# Shaping a nanobody interface on a phage tail assembly chaperone

A binder at this site faced a mixed chemical problem: covering the nonpolar side chains and glycines of a largely helical surface while accommodating the polar groups beside them, which are costly to strip of water. The target was the phage tail assembly chaperone protein (E, or 41 or 14) from Burkholderiales, and the binder was a nanobody. All structures and binding effects described here were computed, not measured.

Target sequence: MTSTTPPTAATVEEATTPAPADNTIILDTPLQRGTTTIAEITLRKPSAGELRGLSLQRLHQADTDEILKLLPRITTPTLTPPECARLDPADLSEAGGHIISFLLKKAVRESVLQTA

Starting nanobody: EVQLLESGGGEVQPGGSLRLSCAASGFTVSDNFMSWYRQAPGKQREWVSYISDEGITGYAESVKGRFTISRDNAKNTLYLQMSSLRAEDTAVYYCAKILDIKYVFRYYEDYAVWGQGTLVTVKP

Modelled complex:
């Protein structure tokens, strides 16, 4: 009775979705920074030093707190912690996937590219 | 040809248990990133659990501690042991071979090979 979740503009499903640039997330809910709209962010592979203080196990589990601690260190444009905390949950989930792909061995990541 | 066939679904009472199976052909389960998803009526397909080729496992918060993903290399089969089932676990459960790990947590149909699904119903 109390459900009121109108979708955003409906998209017609396409047979294929063009992949964004490697490790770029097109935000479902763009972030506002003053008059600037951040519509996409790019993630880079963290160095081992950038993982200090974080649990690899929690990152592999897509732990929200762990992902939120890492994102300000590896995003372009650099997101502040409050901005990360306001990300759409779907965008946060996609960021988690990119992060675990960085933590896995190279051979697993490359298998996706061979089906062209 | 890559194929996935889920089985083991059915009706259970709350608190009950089921084991889902996903028989794979055309590839080796233990060499791949494998995942379970579920889709409740009227909802989007959501991630449940994964197991990496190296054996690292992950679970969605809603199932952590109740569900266990595993595999049997001799049978080339992926499993999901479900316990302490609740009404909210009612869904069609899908096995998936993940083609792009970046998209494991957010459902994208094109980045996995999917099975046909098996229905789990937890009756009140």
């Amino acid at each position: 009775m109390t459900s009121t979740t109108p979708p955003t503009a409906a998209t017609v499903e396409e047979a294929t979705t063009p992949a964004p640039a490697d490790n770029t997330i097109i935000l479902d809910t763009p972030l506002q920074r003053g008059t600037t709209t951040i519509a996409e962010i790019t993630l880079r592979k963290p160095s081992a030093g950038e993982l200090r203080g974080l649990s690899l196990q929690r990152l592999h589990q897509a732990d929200t707190d762990e992902i939120l601690k890492l994102l300000p260190r590896i995003t372009t444009p650099t997101l502040t912690p409050p901005e990360c905390a306001r990300l759409d949950p779907a965008d946060l989930s996609e960021a988690g996937g990119h992060i675990i792909s960085f933590l896995l061995k190279k051979a697993v990541r490359e298998s996706v590219l061979q089906t062209a | 040809e890559v194929q996935l066939l889920e089985s083991g679904g059915g009706e259970v009472q709350p608190g009950g248990s089921l084991r889902l199976s996903c028989a794979a052909s055309g590839f080796t389960v233990s060499d791949n990133f494998m995942s379970w998803y579920r889709q409740a009526p009227g909802k989007q397909r959501e991630w449940v659990s994964y197991i990496s080729d190296e054996g690292i496992t992950g679970y969605a918060e809603s199932v952590k501690g109740r569900f266990t993903i595993s595999r049997d290399n001799a049978k080339n089969t992926l499993y999901l042991q479900m316990s302490s089932l609740r009404a909210e676990d009612t869904a069609v459960y899908y096995c998936a071979k993940i083609l792009d790990i970046k998209y494991v947590f957010r459902y994208y149909e094109d980045y996995a090979v999917w099975g046909q699904g098996t229905l789990v119903t937890v009756k009140p």

Numbering runs sequentially along each chain rather than by an antibody scheme. Each variant was made from, and compared with, the current lead, initially the starting nanobody.

## 1. K102R+R106G

In the binder's CDR3, K102 formed a salt bridge with target D22 and touched H98, while R106 paired with target D28, D91 and E94 and touched A90. The variant was less likely to bind, by the model. No reliable pose emerged, although glycine may have left the loop too flexible.

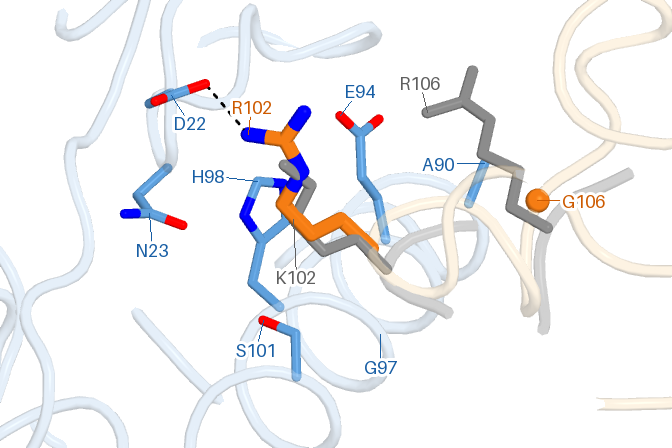
K102R+R106G near target D22, A90, E94 and H98, with old side chains gray, new ones orange and target residues blue. Throughout, dashed lines are the polar contacts of just the one model drawn; only those that persist from model to model count as bonds in the text.

## 2. K102N+F105N

Binder K102 met target D22 and H98, and F105, also in CDR3, lay across target A62, G96, G97 and I100. The model made binding far less likely and gave no dependable pose. Glycines leave a helix backbone exposed, and small, polar asparagine was probably a poor substitute for the ring covering it.

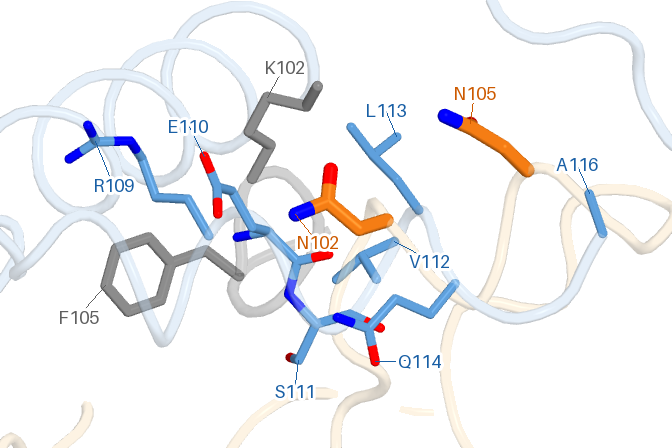
K102N+F105N laid onto the earlier design's pose, with target V112, L113 and Q114.

## 3. K102R

This edit changed only the lysine touching target D22 and H98. The variant was more likely to bind, by the model, and became the current lead. In a shifted pose, R102 lay against target H98 and L113 without the salt bridge. Binder F33 gained target V112, and binder D100 reached target L113 and hydrogen-bonded to the Q114 backbone. Arginine's broad, flat end may have suited this arrangement. The result also implicated R106G in variant 1.

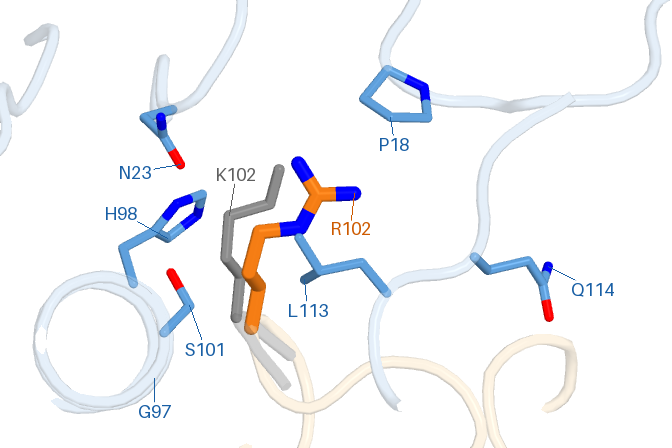
K102R beside target H98, L113 and Q114.

## 4. D100Q+R102Q

In CDR3, D100 touched target L113 and bonded to the Q114 backbone, while R102 contacted target H98 and L113. With both neutralized, binding was predicted to be far less likely. The complex could not be placed with confidence, perhaps because the hold on the target's C-terminal stretch was disturbed.

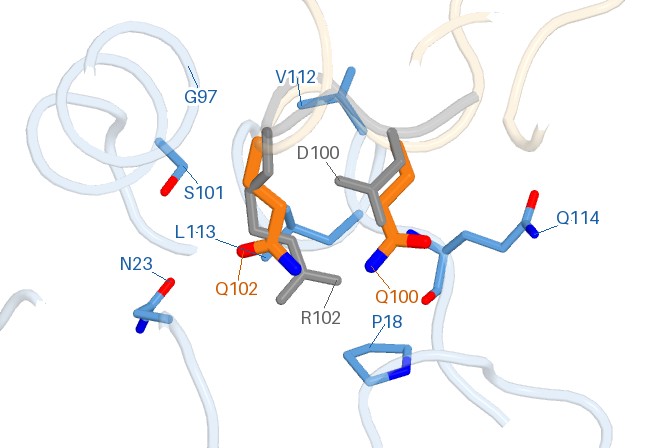
D100Q+R102Q laid onto the earlier design's pose, near target V112, L113 and Q114.

## 5. I101V+F105Y

Binder I101, in CDR3, touched target S101 and V112 and shared a backbone hydrogen bond with the latter. F105 covered the patch around target G96 and G97. Binding became far less likely, by the model, and the pose was uncertain. Tyrosine's hydroxyl may have been hard to bury, or valine too short to fill its space.

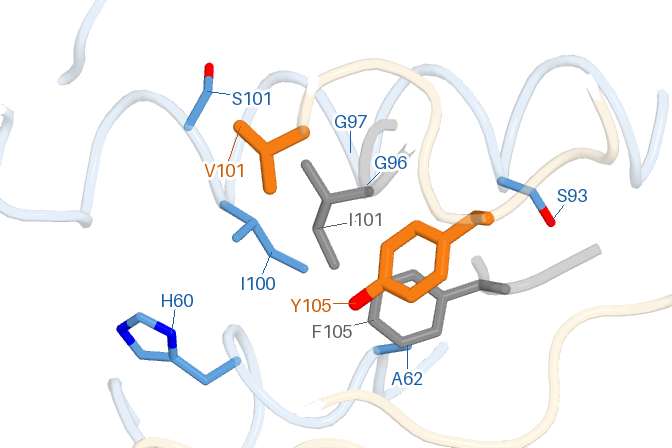
I101V+F105Y near target G96, G97, I100 and S101.

## 6. L99S+Y111L

At opposite ends of CDR3, L99 grazed target V112, L113 and Q114, and Y111 rested on target Q114. The model judged this variant less likely to bind. S99 kept the faint contacts, L111 made no lasting ones, and binder Y108 lost its hydrogen bond to target E94, suggesting an indirect change in loop shape.

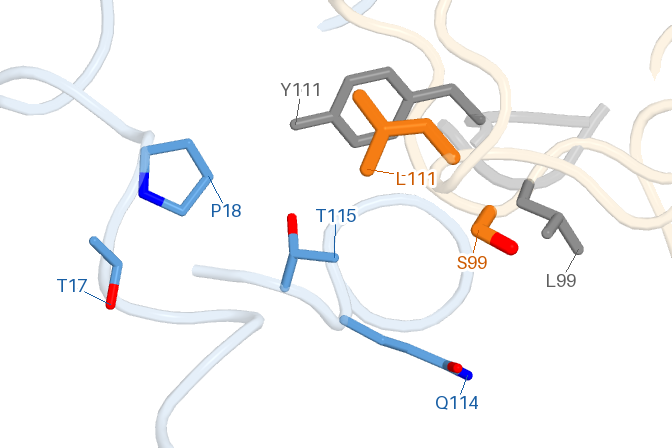
L99S+Y111L near target Q114 and T115.

## 7. V104I+R106N

In CDR3, V104 had no consistent partner, whereas R106 formed salt bridges with target D28, D91 and E94. Binding was more likely, by the model, and both edits entered the current lead. I104 brushed target G97, N106 hydrogen-bonded to the backbone of target A90 and E94, and binder R102 gained a bond to the target D22 backbone. The salt bridges thus appeared dispensable, possibly because a short amide fitted closely against the helix, though neither edit was tested alone.

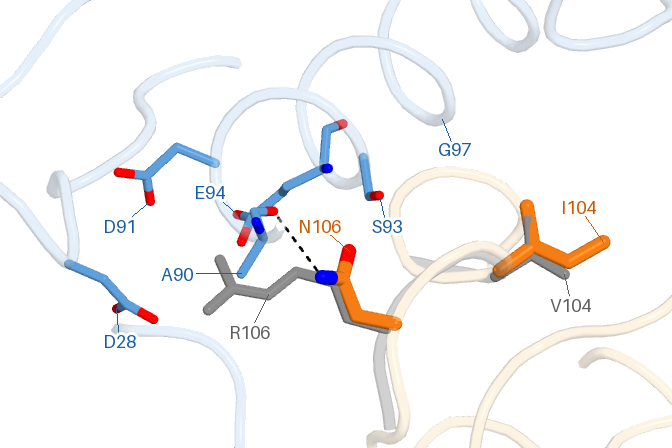
V104I+R106N near target A90, D91, E94 and G97.

## 8. N106M

Methionine replaced the asparagine bonded to the backbone of target A90 and E94. The modelled likelihood of binding fell. M106 lay against target A90, S93 and E94 without those bonds, and binder Y108 lost its bond to target E94. Nonpolar contact apparently could not replace a well-placed polar group here.

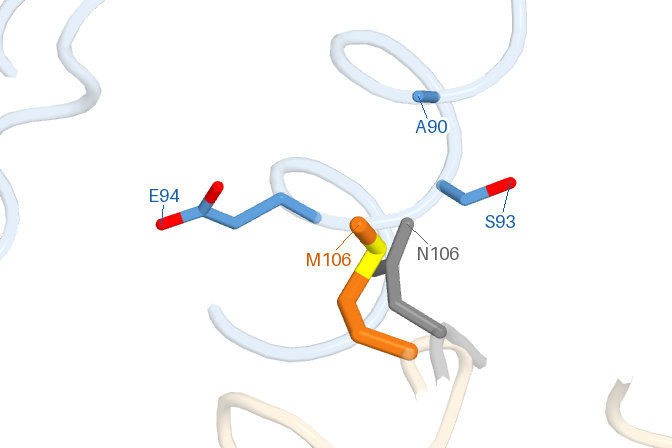
N106M beside target A90, S93 and E94.

## 9. Y50R+F105V

In CDR2, Y50 hydrogen-bonded to the target H60 backbone and touched target I100, which also belonged to the patch under binder F105. This variant was far less likely to bind, by the model, and had no trustworthy pose. Removing both rings plausibly left that nonpolar surface poorly covered.

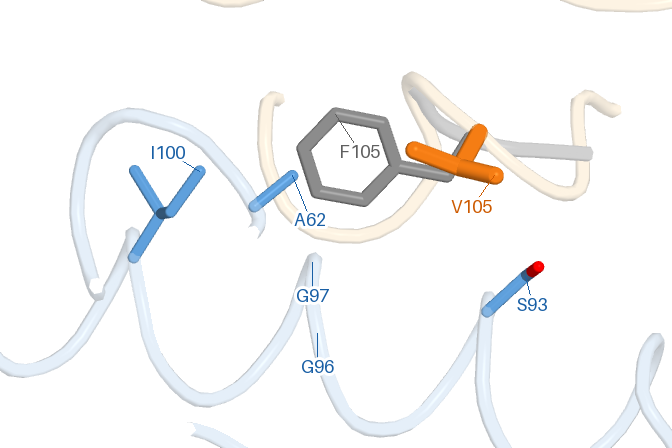
F105V laid onto the earlier design's pose, near target A62, G96, G97 and I100.

## 10. Y50R+Y103W

Binder Y50 contacted target H60 and I100, and Y103, in CDR3, leaned on target E94. The model rated binding far less likely, leaving the geometry unresolved. A charge beside target I100 may have been costly in both Y50R variants, but tryptophan's bulk could also have mattered.

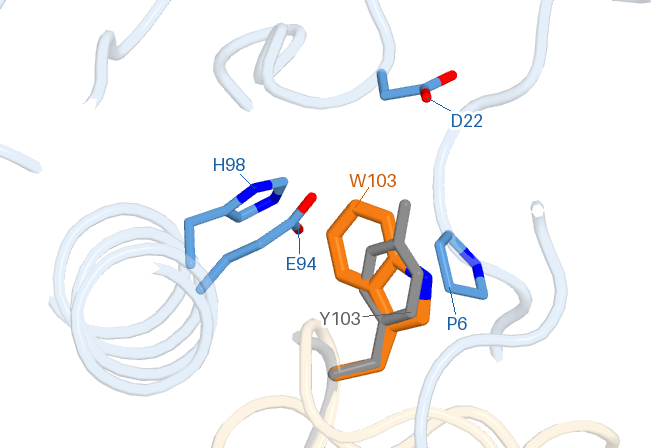
Y103W laid onto the earlier design's pose, near target E94 and H98.

## 11. Y108W+Y111F

Both CDR3 tyrosines touched target P6; Y108 also hydrogen-bonded to target E94, and Y111 met target Q114. Predicted binding became far less likely. W108 lay instead along target S3, T4 and T5, F111 had no stable partner, and binder R102 lost its bond to target D22. Losing the hydroxyl that engaged E94 was a plausible cause.

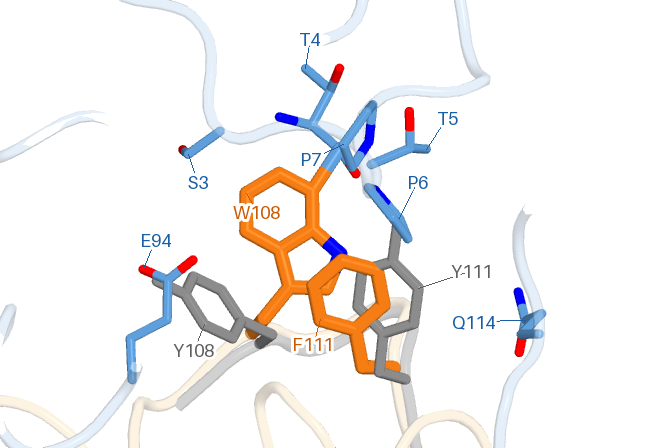
Y108W+Y111F near target S3, T4, T5, E94 and Q114.

## 12. L99V

Binder L99 only skimmed target V112, L113 and Q114. With valine, the nanobody was less likely to bind, by the model. V99 made firmer contact with target Q114, so the contacts did not explain the decline. As in variant 6, leucine may have supported the loop's shape.

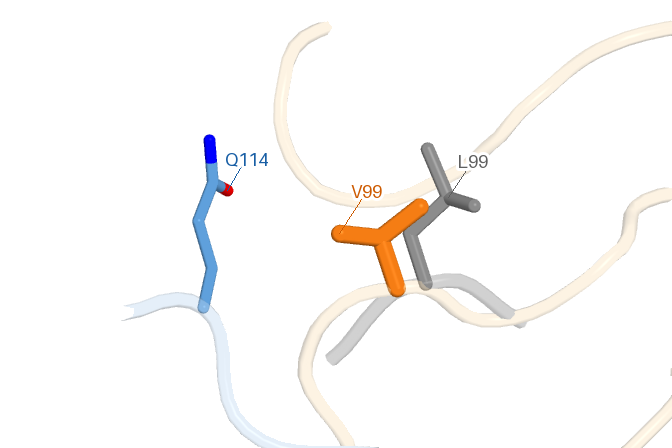
L99V beside target Q114.

## 13. R102L+Y108A

Binder R102 touched target H98 and L113 and bonded to the D22 backbone, while Y108 engaged target P6 and E94. The computed prospect of binding dropped sharply, and no convincing pose remained. Neither new side chain could form hydrogen bonds, which may have contributed.

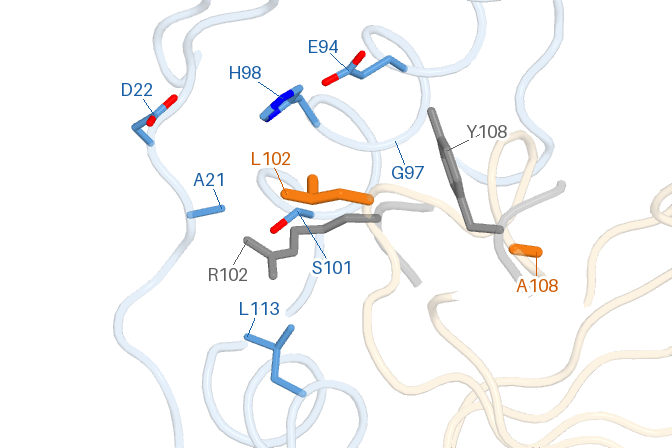
R102L+Y108A near target D22, E94, H98 and L113.

## 14. F33V+R102H

In CDR1, F33 rested against target L104 and V112, and binder R102 met target D22, H98 and L113. By the model, the variant was far less likely to bind. Its placement was uncertain, but the shorter side chains may have failed to reach these partners.

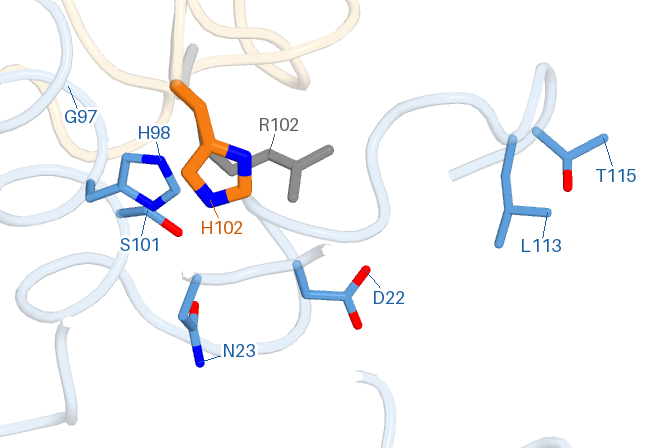
R102H near target D22, H98 and L113.

## 15. Y107F+Y108N

In CDR3, Y107 lacked a regular partner, while Y108 touched target P6 and bonded to E94. Binding was modelled as far less likely. Neither new residue held a contact. Binder R102 gained target G97 but lost its D22 bond, and binder N106 lost its bond to the target E94 backbone. Asparagine at 108 was probably too short to reach E94.

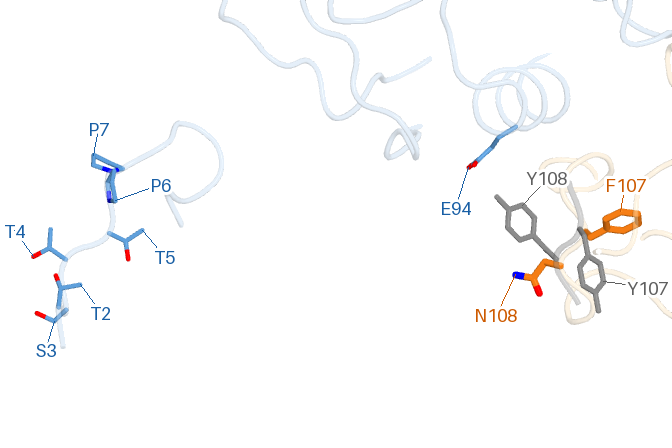
Y107F+Y108N near target P6 and E94.

## 16. S30G+Y111K

Binder S30, in CDR1, had no persistent contact, and Y111 touched target P6 and Q114. The variant was more likely to bind, by the model, and became the current lead. Neither new residue engaged the target steadily. Binder N106 exchanged its bond to the target E94 backbone for one to the side chain, Y108 settled against E94, and R102 lost its bond to target D22. The benefit seemed indirect and could not be assigned to either edit.

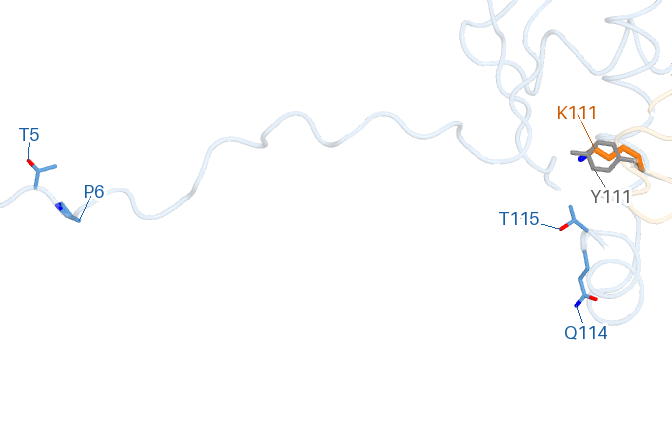
Y111K near target P6 and Q114.

## The best design and what the predictions favored

Variant 16, carrying S30G+K102R+V104I+R106N+Y111K, was the best overall. By the model, it was far more likely to bind than the starting nanobody, and its interface was predicted with confidence.

Final sequence: EVQLLESGGGEVQPGGSLRLSCAASGFTVGDNFMSWYRQAPGKQREWVSYISDEGITGYAESVKGRFTISRDNAKNTLYLQMSSLRAEDTAVYYCAKILDIRYIFNYYEDKAVWGQGTLVTVKP

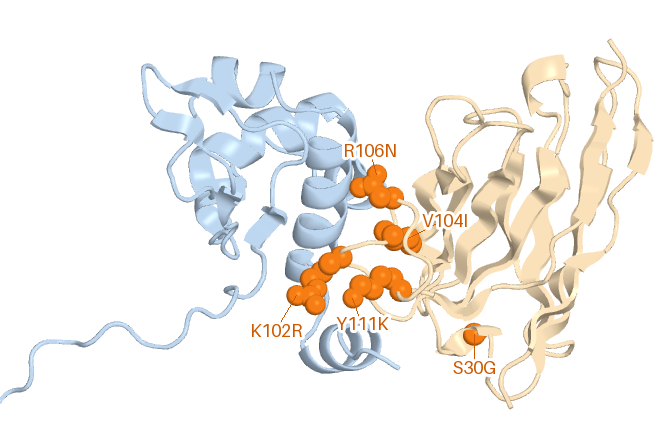
The final complex, with the target pale blue, the binder pale orange and side chains differing from the start as orange spheres.

The predictions favored an interface carried by CDR3, with a nonpolar centre: F105 over target G96 and G97, and I101 against target I100, S101 and V112. Binder F33 covered target L104, V108 and V112, and Y50 met target H60 and I100. These positions were edited only in pairs, so their individual importance remained inferred.

Around that centre, the predictions favored arginine at 102 against target H98 and L113, with D100 alongside. Target E94 was best served by neutral partners: hydrogen bonds from N106 and Y108, and the ring of Y103. Single edits supported arginine over lysine at 102, asparagine over methionine at 106 and leucine over valine at 99. The changes to avoid, by the model, were replacing F105 or Y108, shortening the side chain at 102, and removing the polar side chain at 106.